# A nanobody against ClpS, one replacement at a time

The target was the ATP-dependent Clp protease adaptor protein ClpS from Saccharomonospora.

Target sequence: MTERTARGRWHVDLHHDDVNRYPGMAFVLRHVCGLDKETGVALADEAQRHGTARVLSCDTRDDAERIVAEIQLLGVRATVSVASEDAG

Starting nanobody, numbered sequentially rather than by an antibody scheme: DVQLVESGGGLVQAGGSLRLSCAASGFTFSDYNMYWGRQAPGKGREWVSGILSDDDGGAYASSVKGRFTISRDNAKNTLYLQMNNLKPEDTALYYCVKVDPGAGITAFYSGTGLYWGQGTQVTVSS

Predicted structure:
Amino acid sequence: MTERTARGRWHVDLHHDDVNRYPGMAFVLRHVCGLDKETGVALADEAQRHGTARVLSCDTRDDAERIVAEIQLLGVRATVSVASEDAG
Amino acid sequence: DVQLVESGGGLVQAGGSLRLSCAASGFTFSDYNMYWGRQAPGKGREWVSGILSDDDGGAYASSVKGRFTISRDNAKNTLYLQMNNLKPEDTALYYCVKVDPGAGITAFYSGTGLYWGQGTQVTVSS
């Protein structure tokens, strides 16, 4: 049900690597990002297939950076990006 | 009454291995995510690893990734930490931690929403 929109201009992206396999990605998606199991599985699969997955959109940069900081404490690569680039 | 009882610590030479266990009681173990944390003498608490309640996934601090493996046995209400290739800097009191729903990793450092065991000492000599 969650939909990524232009109103949530600040995106959190997760990046796959060989050290952070599915179990690590599942932990981040479900524990830190608060996603349900089905959504978490889909996004973990997307990250594995494409190297990255967009997992959350936030209304403020501060919220997105806070979530990225939590993810990176777990040793998983994550970044913040801005939706205006896509509109552009 | 929530109880978390850690065991399996001890003295080991660098490069060695230990397996920590945490026996849980007083709550429905399979409903809760769990952490391992540690604290070296005179230092702050450090998050080591976490695992989902259904054993579907786990994550590690960068300092232990590739060397430590978290696991759980929900039928036995037990959390485990397999520690391989131990280093002197792994010397610490290791804690099993029950995580309330909605608590994030930053809650580990604030202490809010967490229940801590008494700890088991791991000492790694060079």

Every structure here was computed, and the effect of each sequence change was inferred from those predictions rather than measured.

## V99->L

Let's begin in the binder's CDR3, where the predicted effect of V99->L on binding was strongly negative. The valine had only grazed the target's H31, and with leucine the complex could no longer be modelled with confidence. So light a contact hardly explains the loss, though the longer side chain may have lacked room. The starting design remained the current lead.

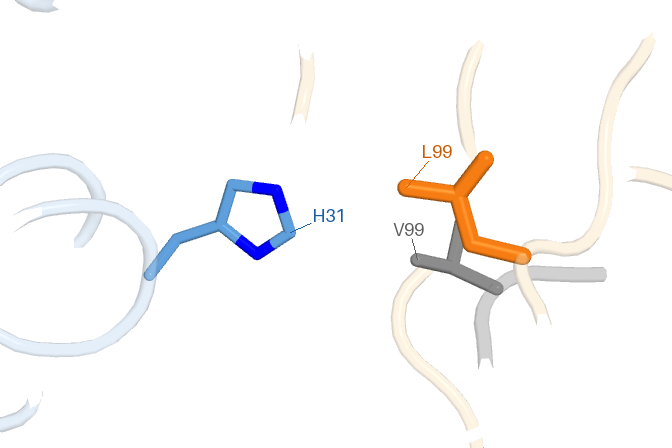
V99->L near the target's H31, with the old side chain in gray, the new one in orange and target residues in blue. Throughout, dashed lines are the polar contacts of just the one model drawn; the text counts only contacts that most of the models share.

## D54->Y

In CDR2, D54->Y was a large predicted regression from the current lead. The aspartate had formed salt bridges with the target's R30 and K37, and the mutant had no reliable binding pose. Tyrosine is bulky and neutral, so it probably could not stand in for a small acid facing basic residues.

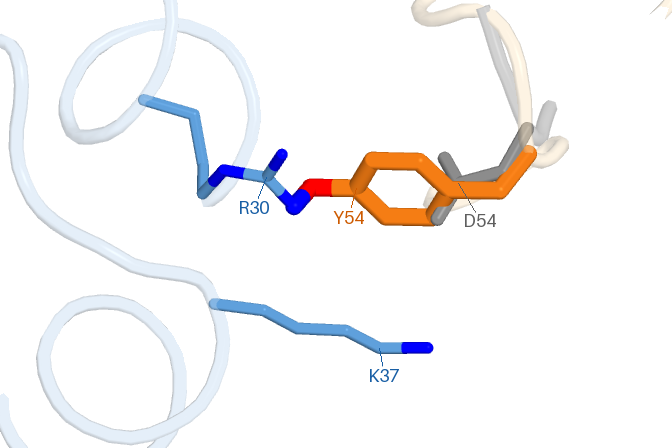
D54->Y beside the target's R30 and K37.

## G58->Y

G58->Y, also in CDR2, came up as a predicted affinity gain. The glycine had brushed the target's P23, G24 and F27. The tyrosine lay against P23, and its backbone formed hydrogen bonds with the backbone of P23 and G24. Notice that those bonds do not involve the ring: replacing flexible glycine may simply have steadied the main chain. This mutant became the current lead.

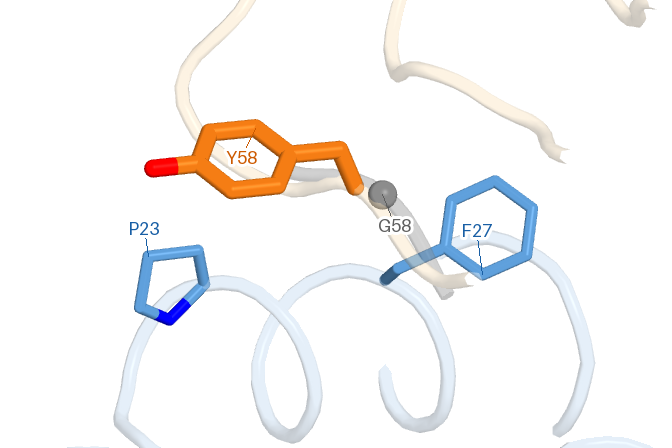
G58->Y with the target's P23 and F27.

## Y58->P

At the same position, the computed effect of Y58->P on binding was sharply negative. Where tyrosine had supplied backbone hydrogen bonds and a contact with the target's P23, proline left no credible pose. Proline has no amide hydrogen to donate and restricts the backbone's shape, and either could have disrupted the pairing. Y58 stayed.

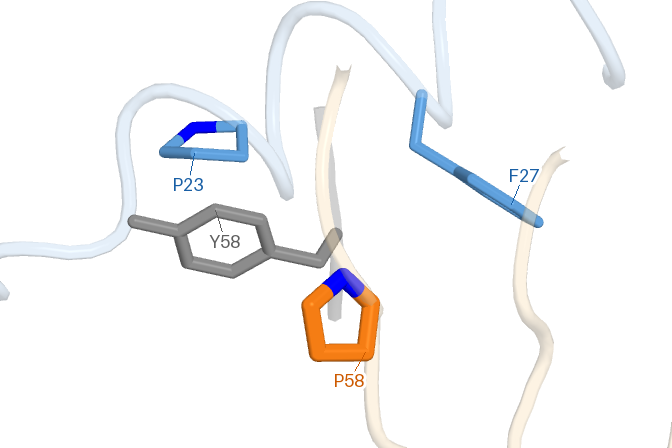
Y58->P with the target's P23 and F27.

## G57->M

One residue earlier in CDR2, G57->M fell far behind the current lead in the predictions. The glycine had sat lightly against the target's P23, A26 and F27, while methionine pressed on A26 and F27.

Elsewhere, the binder's L52 reached H31, its D55 paired with R30, and its Y109 met L73. But the binder's N33 lost all contact with H31, and D54 lost its salt bridge to K37. The added bulk seems to have shifted the binder, and the new contacts did not make up for it.

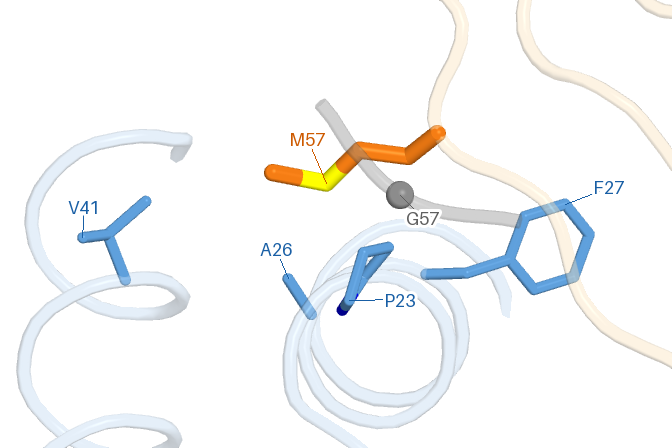
G57->M among the target's P23, A26, F27 and V41.

## Y35->K

Over in CDR1, Y35->K was flagged for a large predicted loss of affinity. Tyrosine had both rested against the target's H31 and hydrogen-bonded to it; lysine kept only the packing. The binder's L52 gained contact with H31, and its D56 gained a salt bridge to K37 while leaving Y22. A flexible, positive side chain was probably a poor substitute for a ring that held a hydroxyl in place.

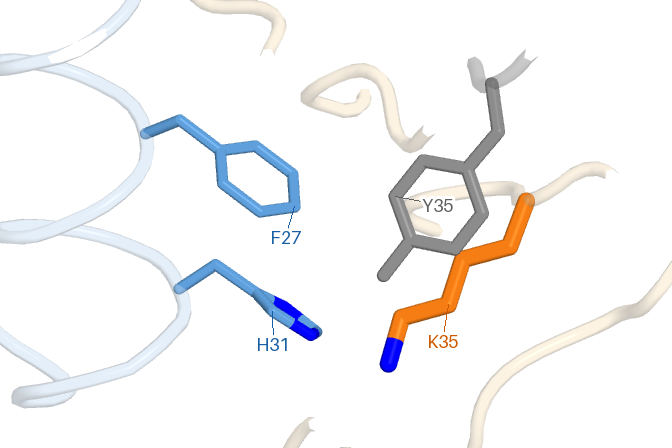
Y35->K with the target's F27 and H31.

## G50->M

Back in CDR2, the modelled effect of G50->M on binding was heavily negative. The glycine had just skimmed the target's F27, and the methionine mutant could not be placed with confidence. A faint contact from glycine need not mean spare room, because a neighboring ring may occupy the space a side chain would need.

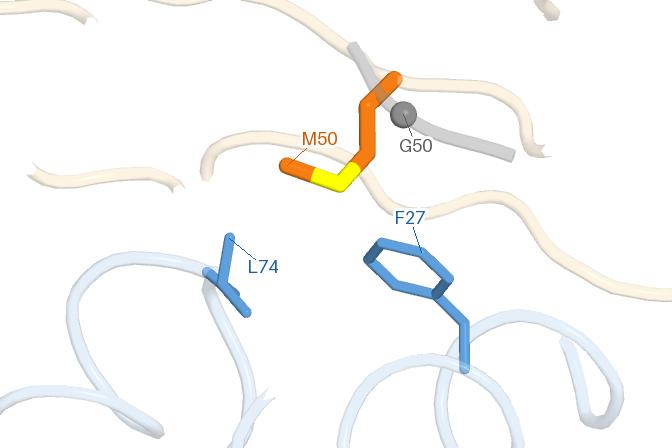
G50->M with the target's F27 and L74.

## G50->S

The smaller replacement G50->S was also a steep predicted step down from the current lead. Again, glycine's light touch on the target's F27 gave way to an uncertain pose. Serine is small and polar where methionine is long and nonpolar, which suggested that the trouble lay in having a side chain here at all.

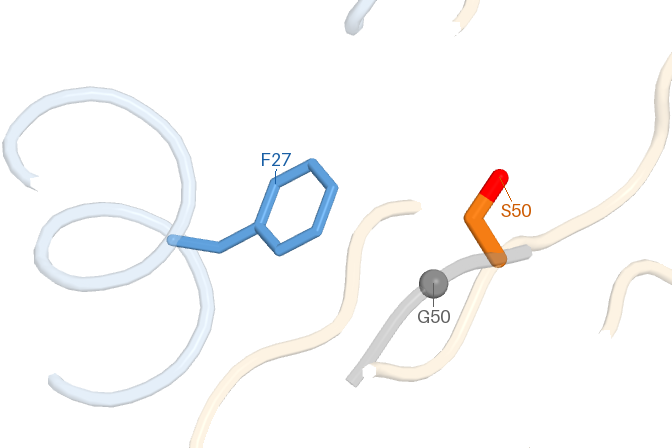
G50->S beside the target's F27.

## D54->I

For D54->I in CDR2, the prediction pointed to a major affinity loss. Isoleucine cannot reproduce the aspartate's salt bridges to the target's R30 and K37, and no dependable pose emerged. It shares little with tyrosine beyond being larger and uncharged, so the missing acid looked like a common cause.

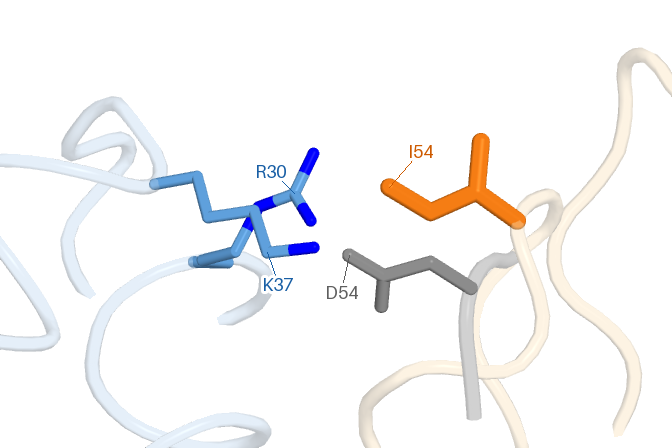
D54->I beside the target's R30 and K37.

## I105->F

In CDR3, the predicted effect of I105->F on binding was about neutral. In the current lead, isoleucine touched the target's F27 and L74; phenylalanine instead lay against E70, L73 and L74. The binder's K65 also gained a hydrogen bond to the backbone of G75, and its Y109 reached L73. This patch apparently accepted either hydrophobic shape, but the extra contacts brought no clear benefit, and I105 stayed.

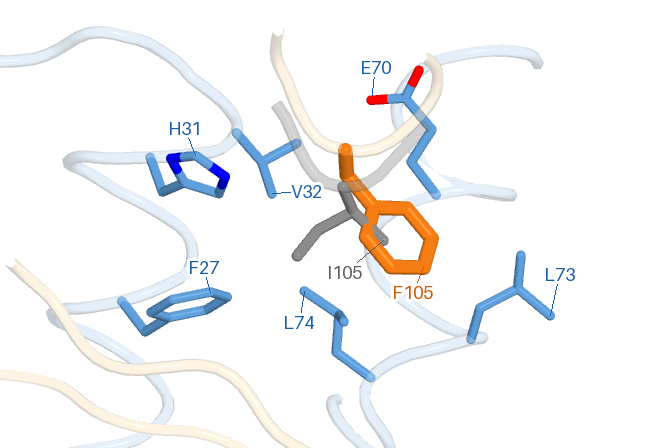
I105->F among the target's F27, H31, V32, E70, L73 and L74.

## N33->I

N33->I, in CDR1, was computed to be roughly level with the current lead. Asparagine had packed against the target's H31 and hydrogen-bonded to it. Isoleucine kept the packing alone, while the binder's K65 gained a hydrogen bond to the G75 backbone. The bond from position 33 therefore seemed dispensable, or at least possible to offset. The replacement was not carried forward.

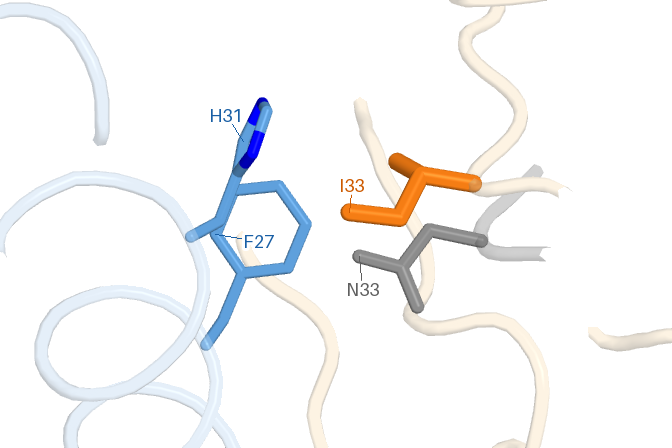
N33->I with the target's F27 and H31.

## N33->Q

N33->Q raised a flag for lower predicted affinity. Glutamine preserved both the hydrogen bond and the packing with the target's H31, although the binder's D56 no longer rested on Y22. These contacts do not fully explain the drop. Since isoleucine was tolerated, a compact fit may matter more here than hydrogen bonding, with glutamine reaching too far.

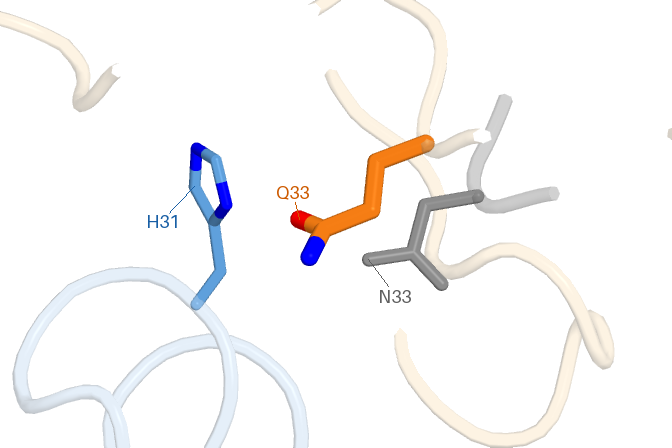
N33->Q beside the target's H31.

## Y58->S

Returning to CDR2, the computed effect of Y58->S on binding was essentially neutral. Serine gave up the ring's contact with the target's P23, and the binder's D56 lost its packing with Y22, but the backbone hydrogen bonds to P23 and G24 survived.

Now compare the residues at this position. Tyrosine and serine made those bonds and fared alike, glycine lacked them and did less well, and proline lost the pose. That points to the backbone as the important feature. The current lead kept Y58.

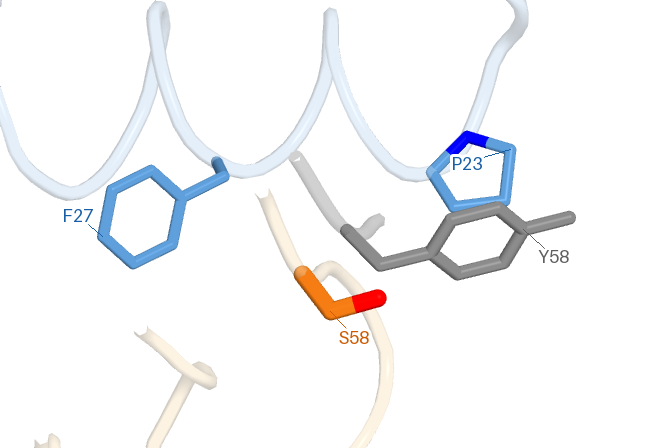
Y58->S with the target's P23 and F27.

## G57->I

Next door, G57->I was a severe predicted regression from the current lead. Glycine had fitted beside the target's P23, A26 and F27 with minimal contact, and isoleucine yielded no trustworthy complex. Together with methionine, this suggested that the loop needed glycine's small size, or perhaps its unusual backbone freedom.

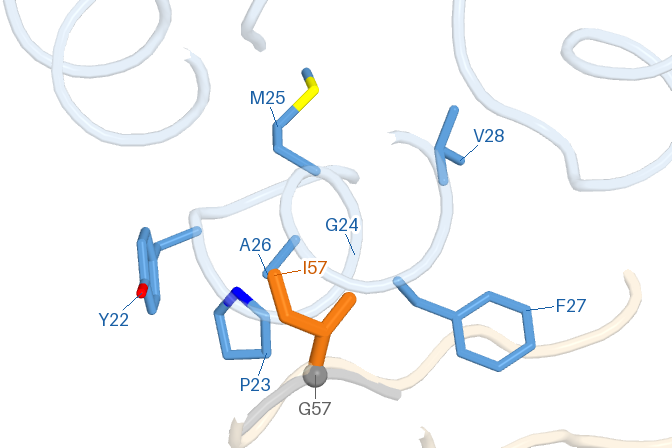
G57->I, laid onto the earlier design's pose, beside target residues Y22 through V28.

## D54->L

D54->L in CDR2 signalled a large predicted drop in affinity. The salt bridges to the target's R30 and K37 were no longer possible, and the pose again became uncertain. This is a useful comparison, because leucine resembles aspartate in outline but has no charge. Shape alone was apparently not enough.

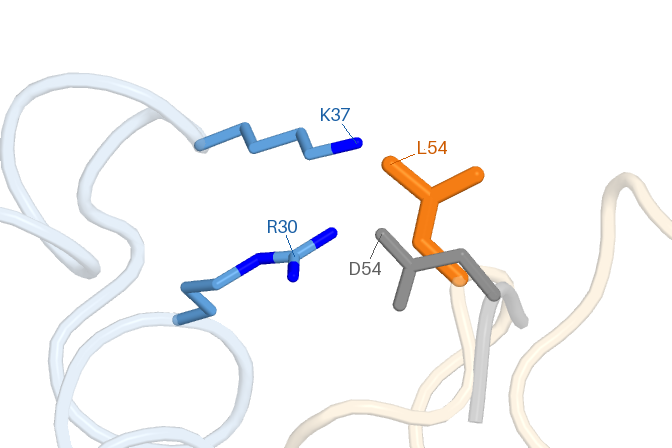
D54->L, laid onto the earlier design's pose, with the target's R30 and K37.

## G50->N

The expected effect of G50->N on binding was strongly negative. With asparagine in place of the CDR2 glycine that grazed the target's F27, the model found no convincing arrangement. Nonpolar, hydroxyl and amide side chains had now all given this result, consistent with a site that had room only for glycine.

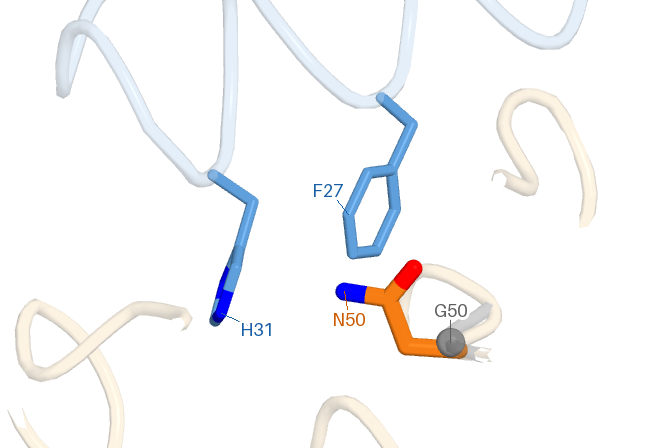
G50->N, laid onto the earlier design's pose, with the target's F27 and H31.

## A59->S

Further along CDR2, A59->S was a predicted improvement on the current lead. Serine sat against the target's F27 just as alanine had, and the binder's L52 gained contact with H31. No hydrogen bond from the new hydroxyl to the target appeared, so the reason is unclear; the loop may have settled a little differently. This mutant, carrying Y58 and S59, became the current lead.

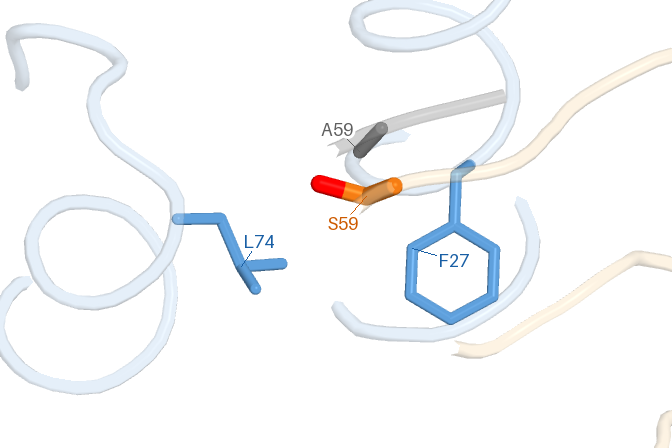
A59->S with the target's F27 and L74.

## L52->T

For L52->T in CDR2, the model indicated a large loss of affinity. Leucine had spanned the target's A26, F27, R30 and H31, whereas threonine reached only F27. The binder's D56 also lost its hydrogen bond and packing with Y22, although I105 gained contact with L74. The shorter, more polar side chain probably left this stretch of helix poorly covered, and L52 was retained.

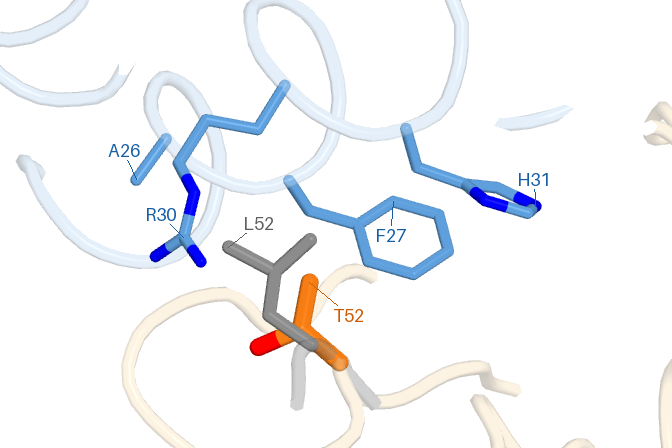
L52->T with the target's A26, F27, R30 and H31.

## S59->D

The predicted effect of S59->D on binding was negative. Serine had touched the target's F27, while aspartate contacted G24, F27 and L74, and the binder's Y58 regained a backbone hydrogen bond with G24. So the contacts grew as the prediction worsened. A likely reason is the cost of removing water from a charge set against a nonpolar surface. S59 stayed.

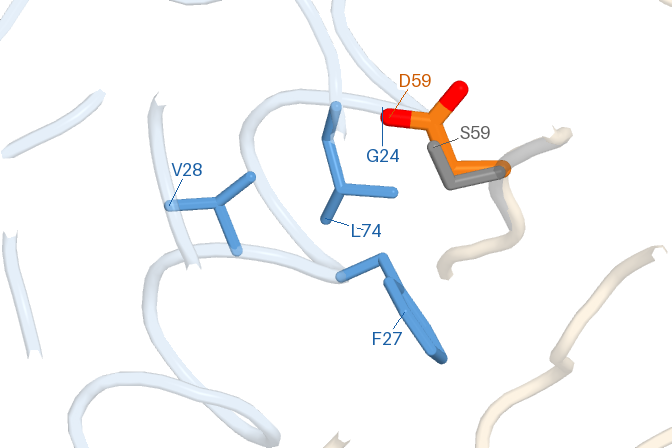
S59->D among the target's G24, F27, V28 and L74.

## What this target wants from a binder

The best design overall carried G58->Y and A59->S. It was predicted to bind far better than the starting nanobody, with moderate confidence in the modelled interface.

Final sequence: DVQLVESGGGLVQAGGSLRLSCAASGFTFSDYNMYWGRQAPGKGREWVSGILSDDDGYSYASSVKGRFTISRDNAKNTLYLQMNNLKPEDTALYYCVKVDPGAGITAFYSGTGLYWGQGTQVTVSS

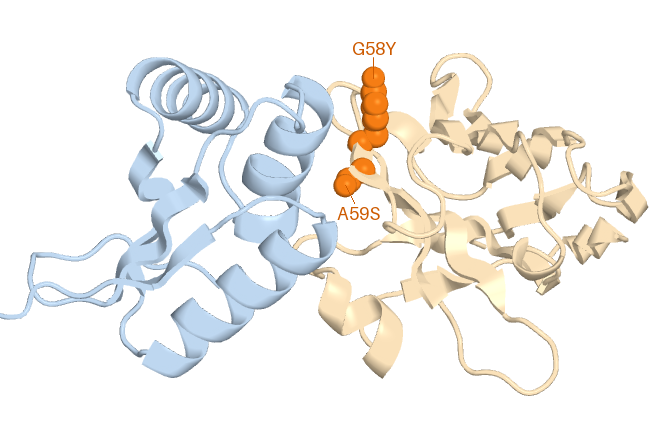
The whole final complex, with the target in pale blue, the binder in pale orange and the side chains that differ from the start as orange spheres.

So what did the predictions favor? The site was largely helical, with the target's F27 and H31 at its heart. Around F27 they favored close, uncharged packing from the binder's W47, L52, S59 and I105. Position 52 preferred leucine's reach to threonine's, position 59 did best with a small neutral side chain, and position 105 accepted either isoleucine or phenylalanine. At H31, they favored the ring and hydrogen bond of the binder's Y35, alongside a compact residue at 33, either asparagine or isoleucine.

The target's basic R30 and K37 called for an acid at binder position 54, with D56 also pairing with R30 and bonding to Y22. Near the target's P23, the predictions favored a backbone hydrogen bond from position 58, which tyrosine and serine both supplied. The binder's A103 also bonded to H31, I105 and T106 to E70, and K65 to the L74 backbone. However, W47, D56, K65, A103 and T106 were never varied, so their importance remained untested.

The predictions argued against replacing the binder's glycines at 50 and 57, enlarging V99, removing the charge at 54, or introducing glutamine at 33, lysine at 35, proline at 58 or aspartate at 59. Above all, they favored keeping the close fit and the matched charges over simply adding contacts.